# Side-chain substitutions in an antibody against a Bacillales dUTPase

The target is a dUTPase from Bacillales: MNLEKMLAAQAELDKYIVEKKGLQGVDLVPNTFLALQVELAEFANEGRWFKHWSDDQEPRTKVPVTAWGEPYKNPLLEEYVDCVHFFLSIANQKGWQDALYIYEEAVEDVRESGFDGGLTGIFLEMTYFINKSYFENPSEEKNEKWKEKFGFPQNQYWFRIAWILFLNIGINGFGFSLDRIEEAYWAKHKVNYQRQESGY

The starting antibody Fv, numbered sequentially along each chain (H: heavy, L: light; target residues are unprefixed), is: VH: EVQLLESGGGLVQPGGSLRLSCAVSGIPADLFSMNWVRQAPGKGLEWIGIIMLTRFKLYATWAKGRFTISRDNSKNTVYLQMNSLRAEDTAVYYCARDDPLSHPFGYFDLWGQGTLVTVSS VL: DIQMTQSPSSVSASVGDRVTITCQSSPSEGPYIVSWYQQKPGKAPKLLIYEIDTLDSGVPSRFSGSGSGTDFTLTISSLQPEDFATYYCGGADIFLLRATFGGGTKVEIK

The two are predicted to dock like this:
Amino acid sequence: MNLEKMLAAQAELDKYIVEKKGLQGVDLVPNTFLALQVELAEFANEGRWFKHWSDDQEPRTKVPVTAWGEPYKNPLLEEYVDCVHFFLSIANQKGWQDALYIYEEAVEDVRESGFDGGLTGIFLEMTYFINKSYFENPSEEKNEKWKEKFGFPQNQYWFRIAWILFLNIGINGFGFSLDRIEEAYWAKHKVNYQRQESGY
Amino acid sequence: EVQLLESGGGLVQPGGSLRLSCAVSGIPADLFSMNWVRQAPGKGLEWIGIIMLTRFKLYATWAKGRFTISRDNSKNTVYLQMNSLRAEDTAVYYCARDDPLSHPFGYFDLWGQGTLVTVSS
Amino acid sequence: DIQMTQSPSSVSASVGDRVTITCQSSPSEGPYIVSWYQQKPGKAPKLLIYEIDTLDSGVPSRFSGSGSGTDFTLTISSLQPEDFATYYCGGADIFLLRATFGGGTKVEIK
Repeated sequence: MNLEKMLAAQAELDKYIVEKKGLQGVDLVPNTFLALQVELAEFANEGRWFKHWSDDQEPRTKVPVTAWGEPYKNPLLEEYVDCVHFFLSIANQKGWQDALYIYEEAVEDVRESGFDGGLTGIFLEMTYFINKSYFENPSEEKNEKWKEKFGFPQNQYWFRIAWILFLNIGINGFGFSLDRIEEAYWAKHKVNYQRQESGY
Repeated sequence: EVQLLESGGGLVQPGGSLRLSCAVSGIPADLFSMNWVRQAPGKGLEWIGIIMLTRFKLYATWAKGRFTISRDNSKNTVYLQMNSLRAEDTAVYYCARDDPLSHPFGYFDLWGQGTLVTVSS
Repeated sequence: DIQMTQSPSSVSASVGDRVTITCQSSPSEGPYIVSWYQQKPGKAPKLLIYEIDTLDSGVPSRFSGSGSGTDFTLTISSLQPEDFATYYCGGADIFLLRATFGGGTKVEIK
């Protein structure tokens, strides 16, 4: 997965939206965090695992577009990459791009960790760390000390934990590969650009 | 006061299995991460793995496939399941707290007393 | 996995001596956190220093930590009788969420 290209493409789309909507100088970080939370909920709705009251708890991964079946779409994967867009947007706005870096060893750890606590548990933990990265604002002095010793502010670390948990959900929970995630990202990115050009 | 107490050590034959317990007192065990660390007689410390707040788990490369960490919140206890045991697994096994809610992963501010596992014929 | 090379493996010293223990990490892609532990025979390790140079609560001020990059040091400015123990550095790659320990340094009375 080419995160460097994806981050650059996301920054261009975000800049285009800001210019088109006249939002220069507006702090969009709070709205972008809220948008991530909404998309995570929509992803969970397509995943359906938590709906203990329903007999239909299977993820929506193969939905026909036409009456005769083909082509098929994958709403679960589509909602998952909508979350990716907002992770990237937050990272660009906060300067936290290094939090999203994927080591080969980290990918192997994600594949091997498995789900011992279930999808509900890991999802709740992920959203806890997203909120912690937003709300926990250590003093400027503590952030500078952390940058000096470790190379990043503390709330960037919480954001990285959320990102690792998010990848674990996709890879181990639903069998997505990094290549499928990137491919779906580019497909959705093109649609988002077209919508902005048409006045969406 | 938070305290950690390991138990379940003992003598086991090669190829056998053993489950160690780390009983947590003073705080719910699901509010922090728990690590397992071992020390062979006369040797240094060796990190085994971690279980995080909601049971996300990571292991040292050498431990994968043979060792499993789990937690039972109703008993406030973290477990280390060890399978296919070998003589080189003979060690004192510690549980050690890491509080990732307060700081980056990487240091253990509270240790149990340890439990001895001996693997021999 | 990362590796921590700790030296010396042992030190023979007298009460009042200055003792310096070093730890060198293997190169790593991610940020690195170093901690120091004291272990007495038959006891569990005890955290002395975390986040490279921060003393844990109740640790005497004669202990200090320093370092950056891949090179880290524990210093005991004036050795006391209760300081005869084995000392370990602990290192963590916080991007991989993995930890390791140095080989240890036994500090013995001369």

All structures and binding outcomes are predictions from modelled interfaces, not measurements.

## 1. H:58 and H:104

Changing H:leucine 58 to glutamate and H:proline 104 to threonine gives a large predicted loss against the starting design. H:Leu58 originally rests against Asp109, and H:Pro104 against Trp146 and Tyr157. The mutant cannot be placed reliably, so charge repulsion near Asp109 and poorer aromatic packing are only possible causes.

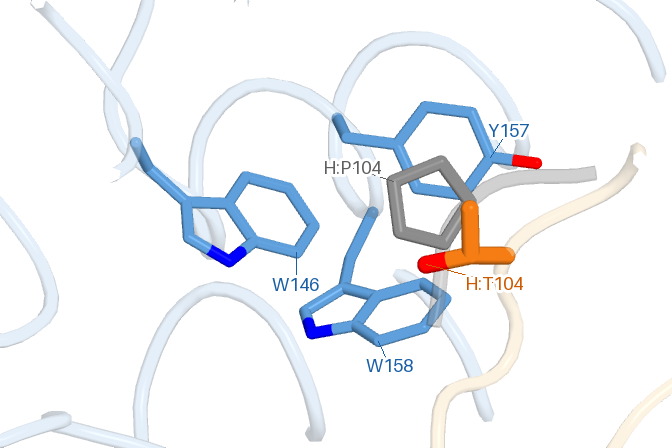
H:proline 104 to threonine, laid onto the earlier pose near Trp146, Tyr157 and Trp158, with the old side chain gray, the new one orange and target residues blue. Dashes in these pictures mark polar contacts in a single prediction; the text goes by what most predictions agree on, which may be fewer bonds.

## 2. H:54 and L:95

With H:threonine 54 to serine and L:phenylalanine 95 to tyrosine, computed binding goes up. In CDR-H2, serine keeps the hydrogen bonds to Glu125 and contacts Ile122 instead of Gly121. In CDR-L3, tyrosine retains the contacts with Tyr103, Phe152 and Arg160 and adds a hydrogen bond to Gln156. Either could help, and both are carried forward.

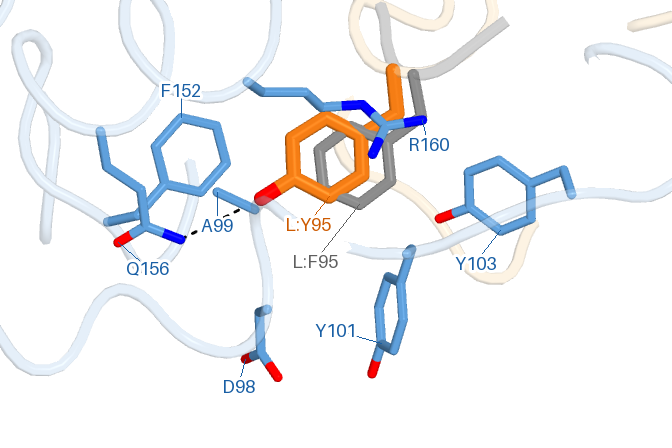
L:phenylalanine 95 to tyrosine among Tyr103, Phe152, Gln156 and Arg160.

## 3. H:53 and L:53

The mutant with H:leucine 53 to aspartate and L:aspartate 53 to glutamate scores far below the best design so far. H:Leu53 lies against Glu125, whereas aspartate finds no stable partner and may be repelled. L:Glu53 only grazes Lys149, losing the salt bridge, and H:Leu101 loses Tyr128 and Lys132.

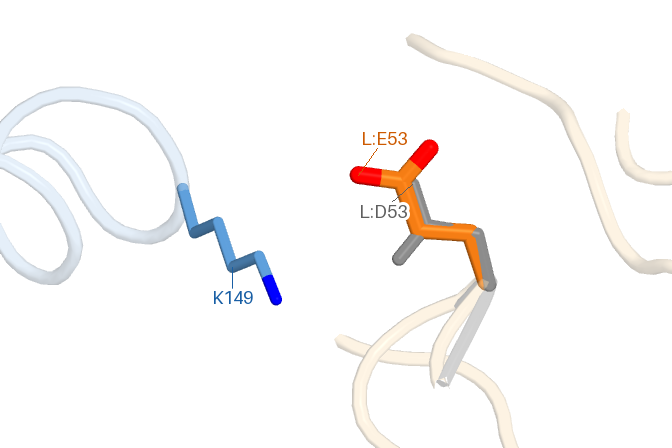
L:aspartate 53 to glutamate beside Lys149, with the old binder laid onto the new pose.

## 4. L:96 and L:98

Substituting L:leucine 96 to proline and L:arginine 98 to glutamine makes binding less likely, by the model. Leucine's contact with Tyr103 and arginine's salt bridges to Glu105 and Asp109 disappear, and neither replacement engages the target consistently. Neutral glutamine cannot pair with this acidic patch as arginine does, and proline may also distort CDR-L3.

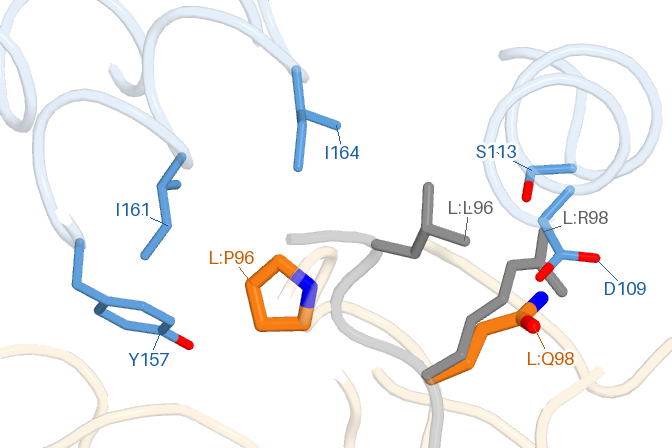
L:leucine 96 to proline and L:arginine 98 to glutamine near Asp109, Ile161 and Ile164, with the old binder laid onto the new pose.

## 5. H:53 and H:54

Together, H:leucine 53 to asparagine and H:serine 54 to isoleucine underperform in silico. Asparagine hardly reaches Glu125. Isoleucine keeps the backbone hydrogen bond to Glu125 and meets Leu165, but gives up the side-chain bond and Ile122. A looser hold around Glu125 may explain the drop.

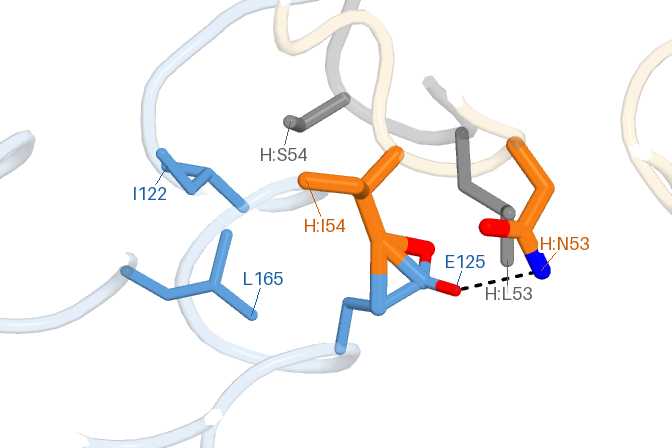
H:serine 54 to isoleucine and H:leucine 53 to asparagine near Ile122, Glu125 and Leu165.

## 6. H:54 and H:58

Computed binding stays about level with H:serine 54 to lysine and H:leucine 58 to isoleucine. Lysine lies against Gly121 and Glu125 without serine's hydrogen bonds, while isoleucine preserves the Asp109 contact. Those bonds therefore seem dispensable here, perhaps because a positive charge suits the acidic surroundings. Neither substitution is kept.

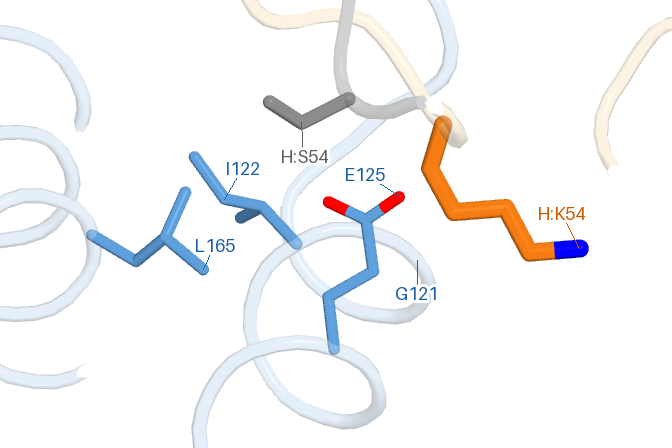
H:serine 54 to lysine near Gly121, Ile122, Glu125 and Leu165.

## 7. H:53 and L:53

Pairing H:leucine 53 to tyrosine with L:aspartate 53 to glutamate brings no clear predicted change. Tyrosine only brushes Glu125, and glutamate now maintains the Lys149 salt bridge. Since L:Glu53 is tolerated here, H:Asp53 is the likelier cause of the loss in mutant 3.

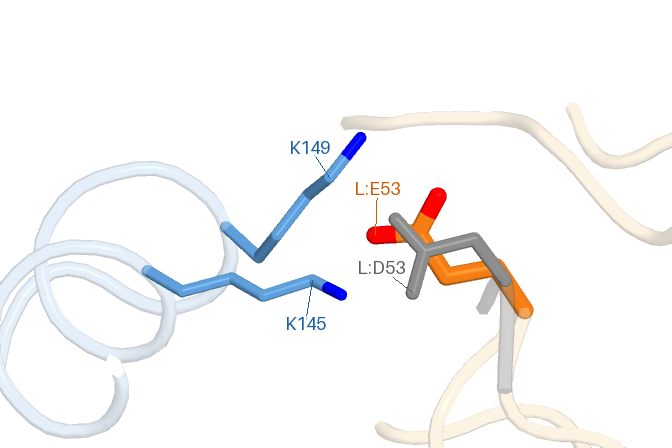
L:aspartate 53 to glutamate beside Lys145 and Lys149.

## 8. L:95 and L:98

A predicted loss follows L:tyrosine 95 to threonine and L:arginine 98 to asparagine. Threonine gives up the ring's contacts with Tyr103 and Phe152 and the hydrogen bonds to Gln156 and Arg160, merely skimming Arg160 and Ile164. Asparagine leaves Glu105 and Asp109 without their salt bridges. Both side chains appear too short to replace the originals.

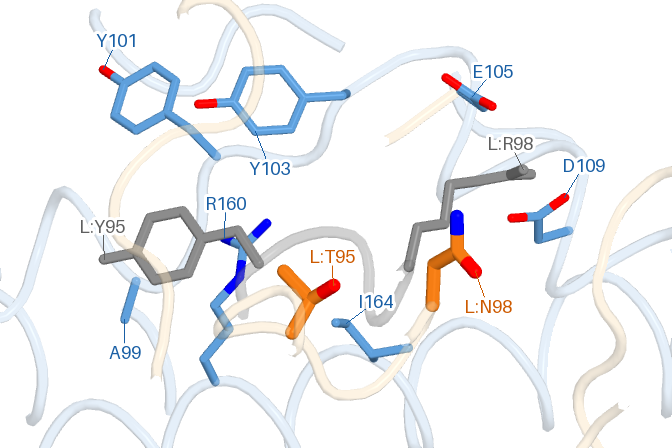
L:tyrosine 95 to threonine and L:arginine 98 to asparagine near Tyr103, Glu105, Asp109 and Arg160.

## 9. H:105 and L:98

With H:phenylalanine 105 to tryptophan and L:arginine 98 to isoleucine, the antibody is far less likely to bind, by the model. H:Phe105 in CDR-H3 sits against Tyr157 and Ile161, its backbone hydrogen-bonded to Tyr157. The mutant's pose is too uncertain to read. Tryptophan may crowd that site, and isoleucine cannot form arginine's salt bridges.

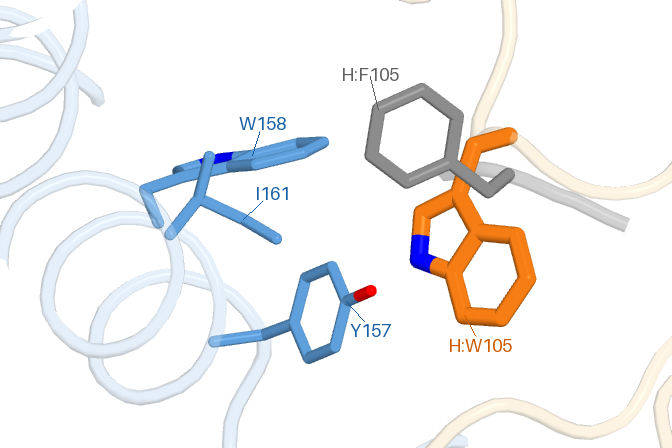
H:phenylalanine 105 to tryptophan near Tyr157, Trp158 and Ile161.

## 10. L:95 and L:98

Computed binding goes down with L:tyrosine 95 to phenylalanine and L:arginine 98 to tyrosine. Phenylalanine retains only contact with Arg160. L:Tyr98 touches and hydrogen-bonds to Asp109, but forms no salt bridges. Every replacement of L:Arg98 so far accompanies a loss, suggesting that its charge matters, although none is tested alone.

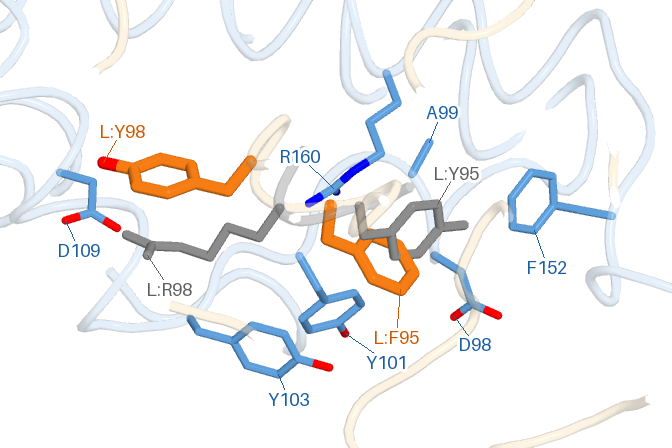
L:tyrosine 95 to phenylalanine and L:arginine 98 to tyrosine near Tyr103, Asp109, Phe152 and Arg160.

## 11. H:53 and L:94

The combination of H:leucine 53 to phenylalanine and L:isoleucine 94 to leucine scores about level with the best design so far and is not kept. Phenylalanine stays against Glu125 and adds Phe129. Leucine trades Trp146 for Phe150 while keeping Phe152 and Tyr157, so this aromatic cluster seems to accept either isomer. L:Tyr95 loses its Gln156 bond without evident cost.

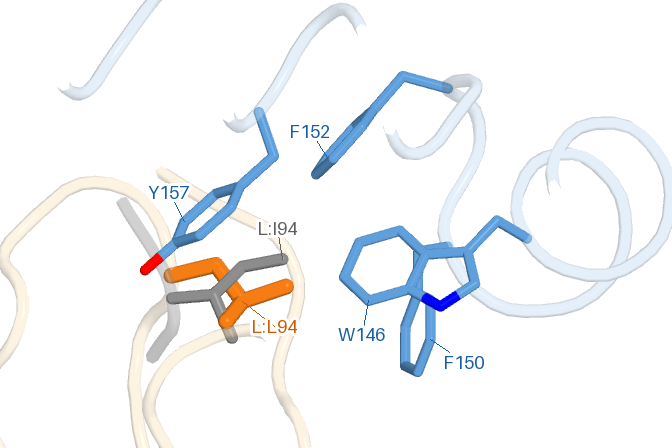
L:isoleucine 94 to leucine among Trp146, Phe150, Phe152 and Tyr157.

## 12. H:100 and L:96

Introducing H:proline 100 to valine and L:leucine 96 to phenylalanine yields a predicted gain. Valine, like proline, makes only glancing contact with Phe129 and Trp158. Phenylalanine keeps Tyr103 and also reaches Ala106, though L:Tyr95 again loses Gln156. The larger ring may cover more nonpolar surface, or removing proline may relax CDR-H3. Both are carried forward.

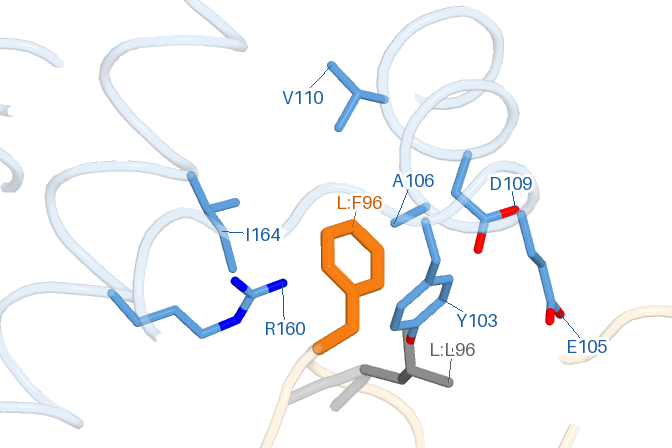
L:leucine 96 to phenylalanine near Tyr103, Ala106, Val110 and Ile164.

## 13. H:52 and H:104

The mutant carrying H:methionine 52 to tyrosine and H:proline 104 to glycine scores below the best design so far. Position H:52 remains marginal to Glu125. Proline nestles against Trp146, Tyr157 and Trp158, whereas glycine loses Trp146 and only skims the others. Lost packing and a more flexible loop plausibly contribute.

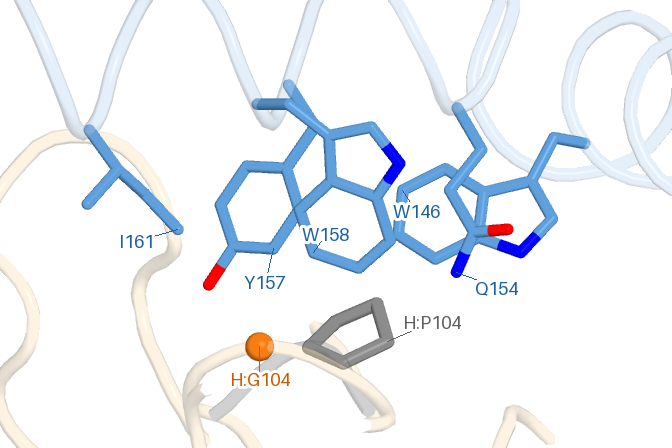
H:proline 104 to glycine near Trp146, Tyr157 and Trp158.

## 14. H:54 and H:103

Computed binding falls steeply with H:serine 54 to isoleucine and H:histidine 103 to arginine. Isoleucine touches only Gly121, losing Ile122 and the hydrogen bonds to Glu125. Arginine, like histidine, scarcely meets Trp158, and H:Leu101 loses Phe129. Isoleucine again seems poorly suited to H:54, but the contacts do not explain why this loss is so large.

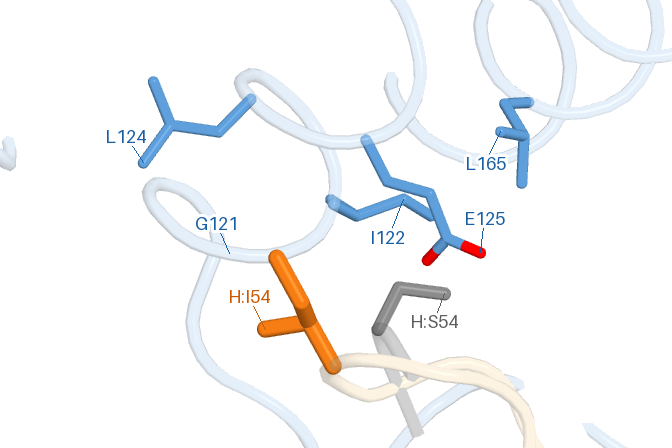
H:serine 54 to isoleucine near Gly121, Ile122 and Glu125.

## 15. L:29 and L:54

With L:glutamate 29 to aspartate and L:threonine 54 to aspartate, the mutant outperforms the best design so far in silico. Position L:29 loses a faint contact with Tyr101. Threonine only grazes Lys149, whereas L:Asp54 forms salt bridges with Lys142 and Lys145. L:Glu51 and L:Asp53 also shift from Lys149 toward these lysines. Better charge pairing along CDR-L2 is the likely explanation, though it is not isolated. Both substitutions are carried forward.

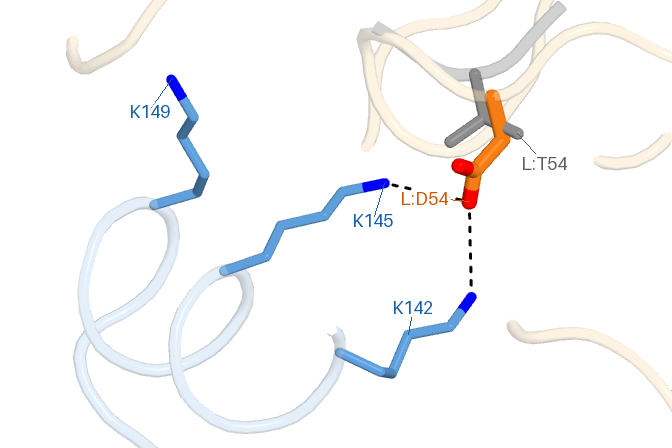
L:threonine 54 to aspartate near Lys142, Lys145 and Lys149.

## 16. H:57 and H:105

Changing H:lysine 57 to threonine and H:phenylalanine 105 to leucine lowers computed binding. Threonine exchanges the Asp116 salt bridge for a hydrogen bond between its backbone and that of Gly114. Leucine keeps the backbone bond to Tyr157, but nearby H:Leu101 loses its Tyr128 hydrogen bond and Phe129 contact. Either the missing charge or a shifted CDR-H3 could be responsible.

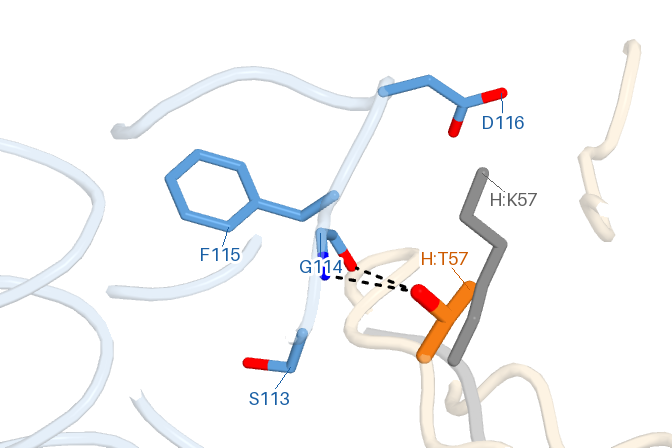
H:lysine 57 to threonine near Ser113, Gly114, Phe115 and Asp116.

## What the predictions favor

The best design overall is mutant 15, which carries H:Ser54, H:Val100, L:Asp29, L:Asp54, L:Tyr95 and L:Phe96. Its computed binding is far above that of the start, and its modelled interface is moderately confident.

Its sequence is: VH: EVQLLESGGGLVQPGGSLRLSCAVSGIPADLFSMNWVRQAPGKGLEWIGIIMLSRFKLYATWAKGRFTISRDNSKNTVYLQMNSLRAEDTAVYYCARDDVLSHPFGYFDLWGQGTLVTVSS VL: DIQMTQSPSSVSASVGDRVTITCQSSPSDGPYIVSWYQQKPGKAPKLLIYEIDDLDSGVPSRFSGSGSGTDFTLTISSLQPEDFATYYCGGADIYFLRATFGGGTKVEIK

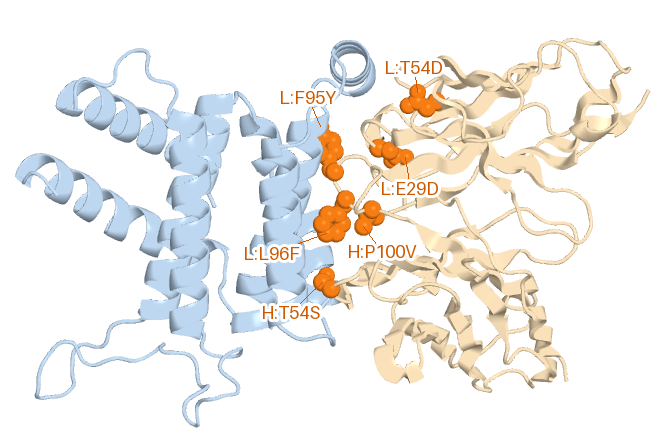
The whole final complex, with the target pale blue, the binder pale orange and the side chains that differ from the start as orange spheres.

The predictions favor matching charges on both sides of the site. The target's acidic residues call for basic partners: L:Arg98 at Asp109, H:Lys64 at Asp109 and Glu112, and H:Lys57 at Asp116. Lys142 and Lys145 call for acidic side chains at L:51, L:53 and L:54.

The aromatic cluster of Trp146, Phe150, Phe152, Tyr157 and Trp158 suits proline at H:104 and isoleucine or leucine at L:94, with H:Phe105 retained alongside. Aromatic rings are favored at L:95, against Arg160, and at L:96, which finally rests on Asp109, Val110 and Ile164. Near Glu125, serine suits H:54 and lysine is tolerated, while H:53 accepts leucine or an aromatic residue.

The predictions argue against acids at H:53 or H:58, isoleucine at H:54, neutral residues at L:98 or H:57, proline at L:96, and the tested replacements of H:Pro104 and H:Phe105. Because every mutant changes two positions, each of these preferences remains an inference.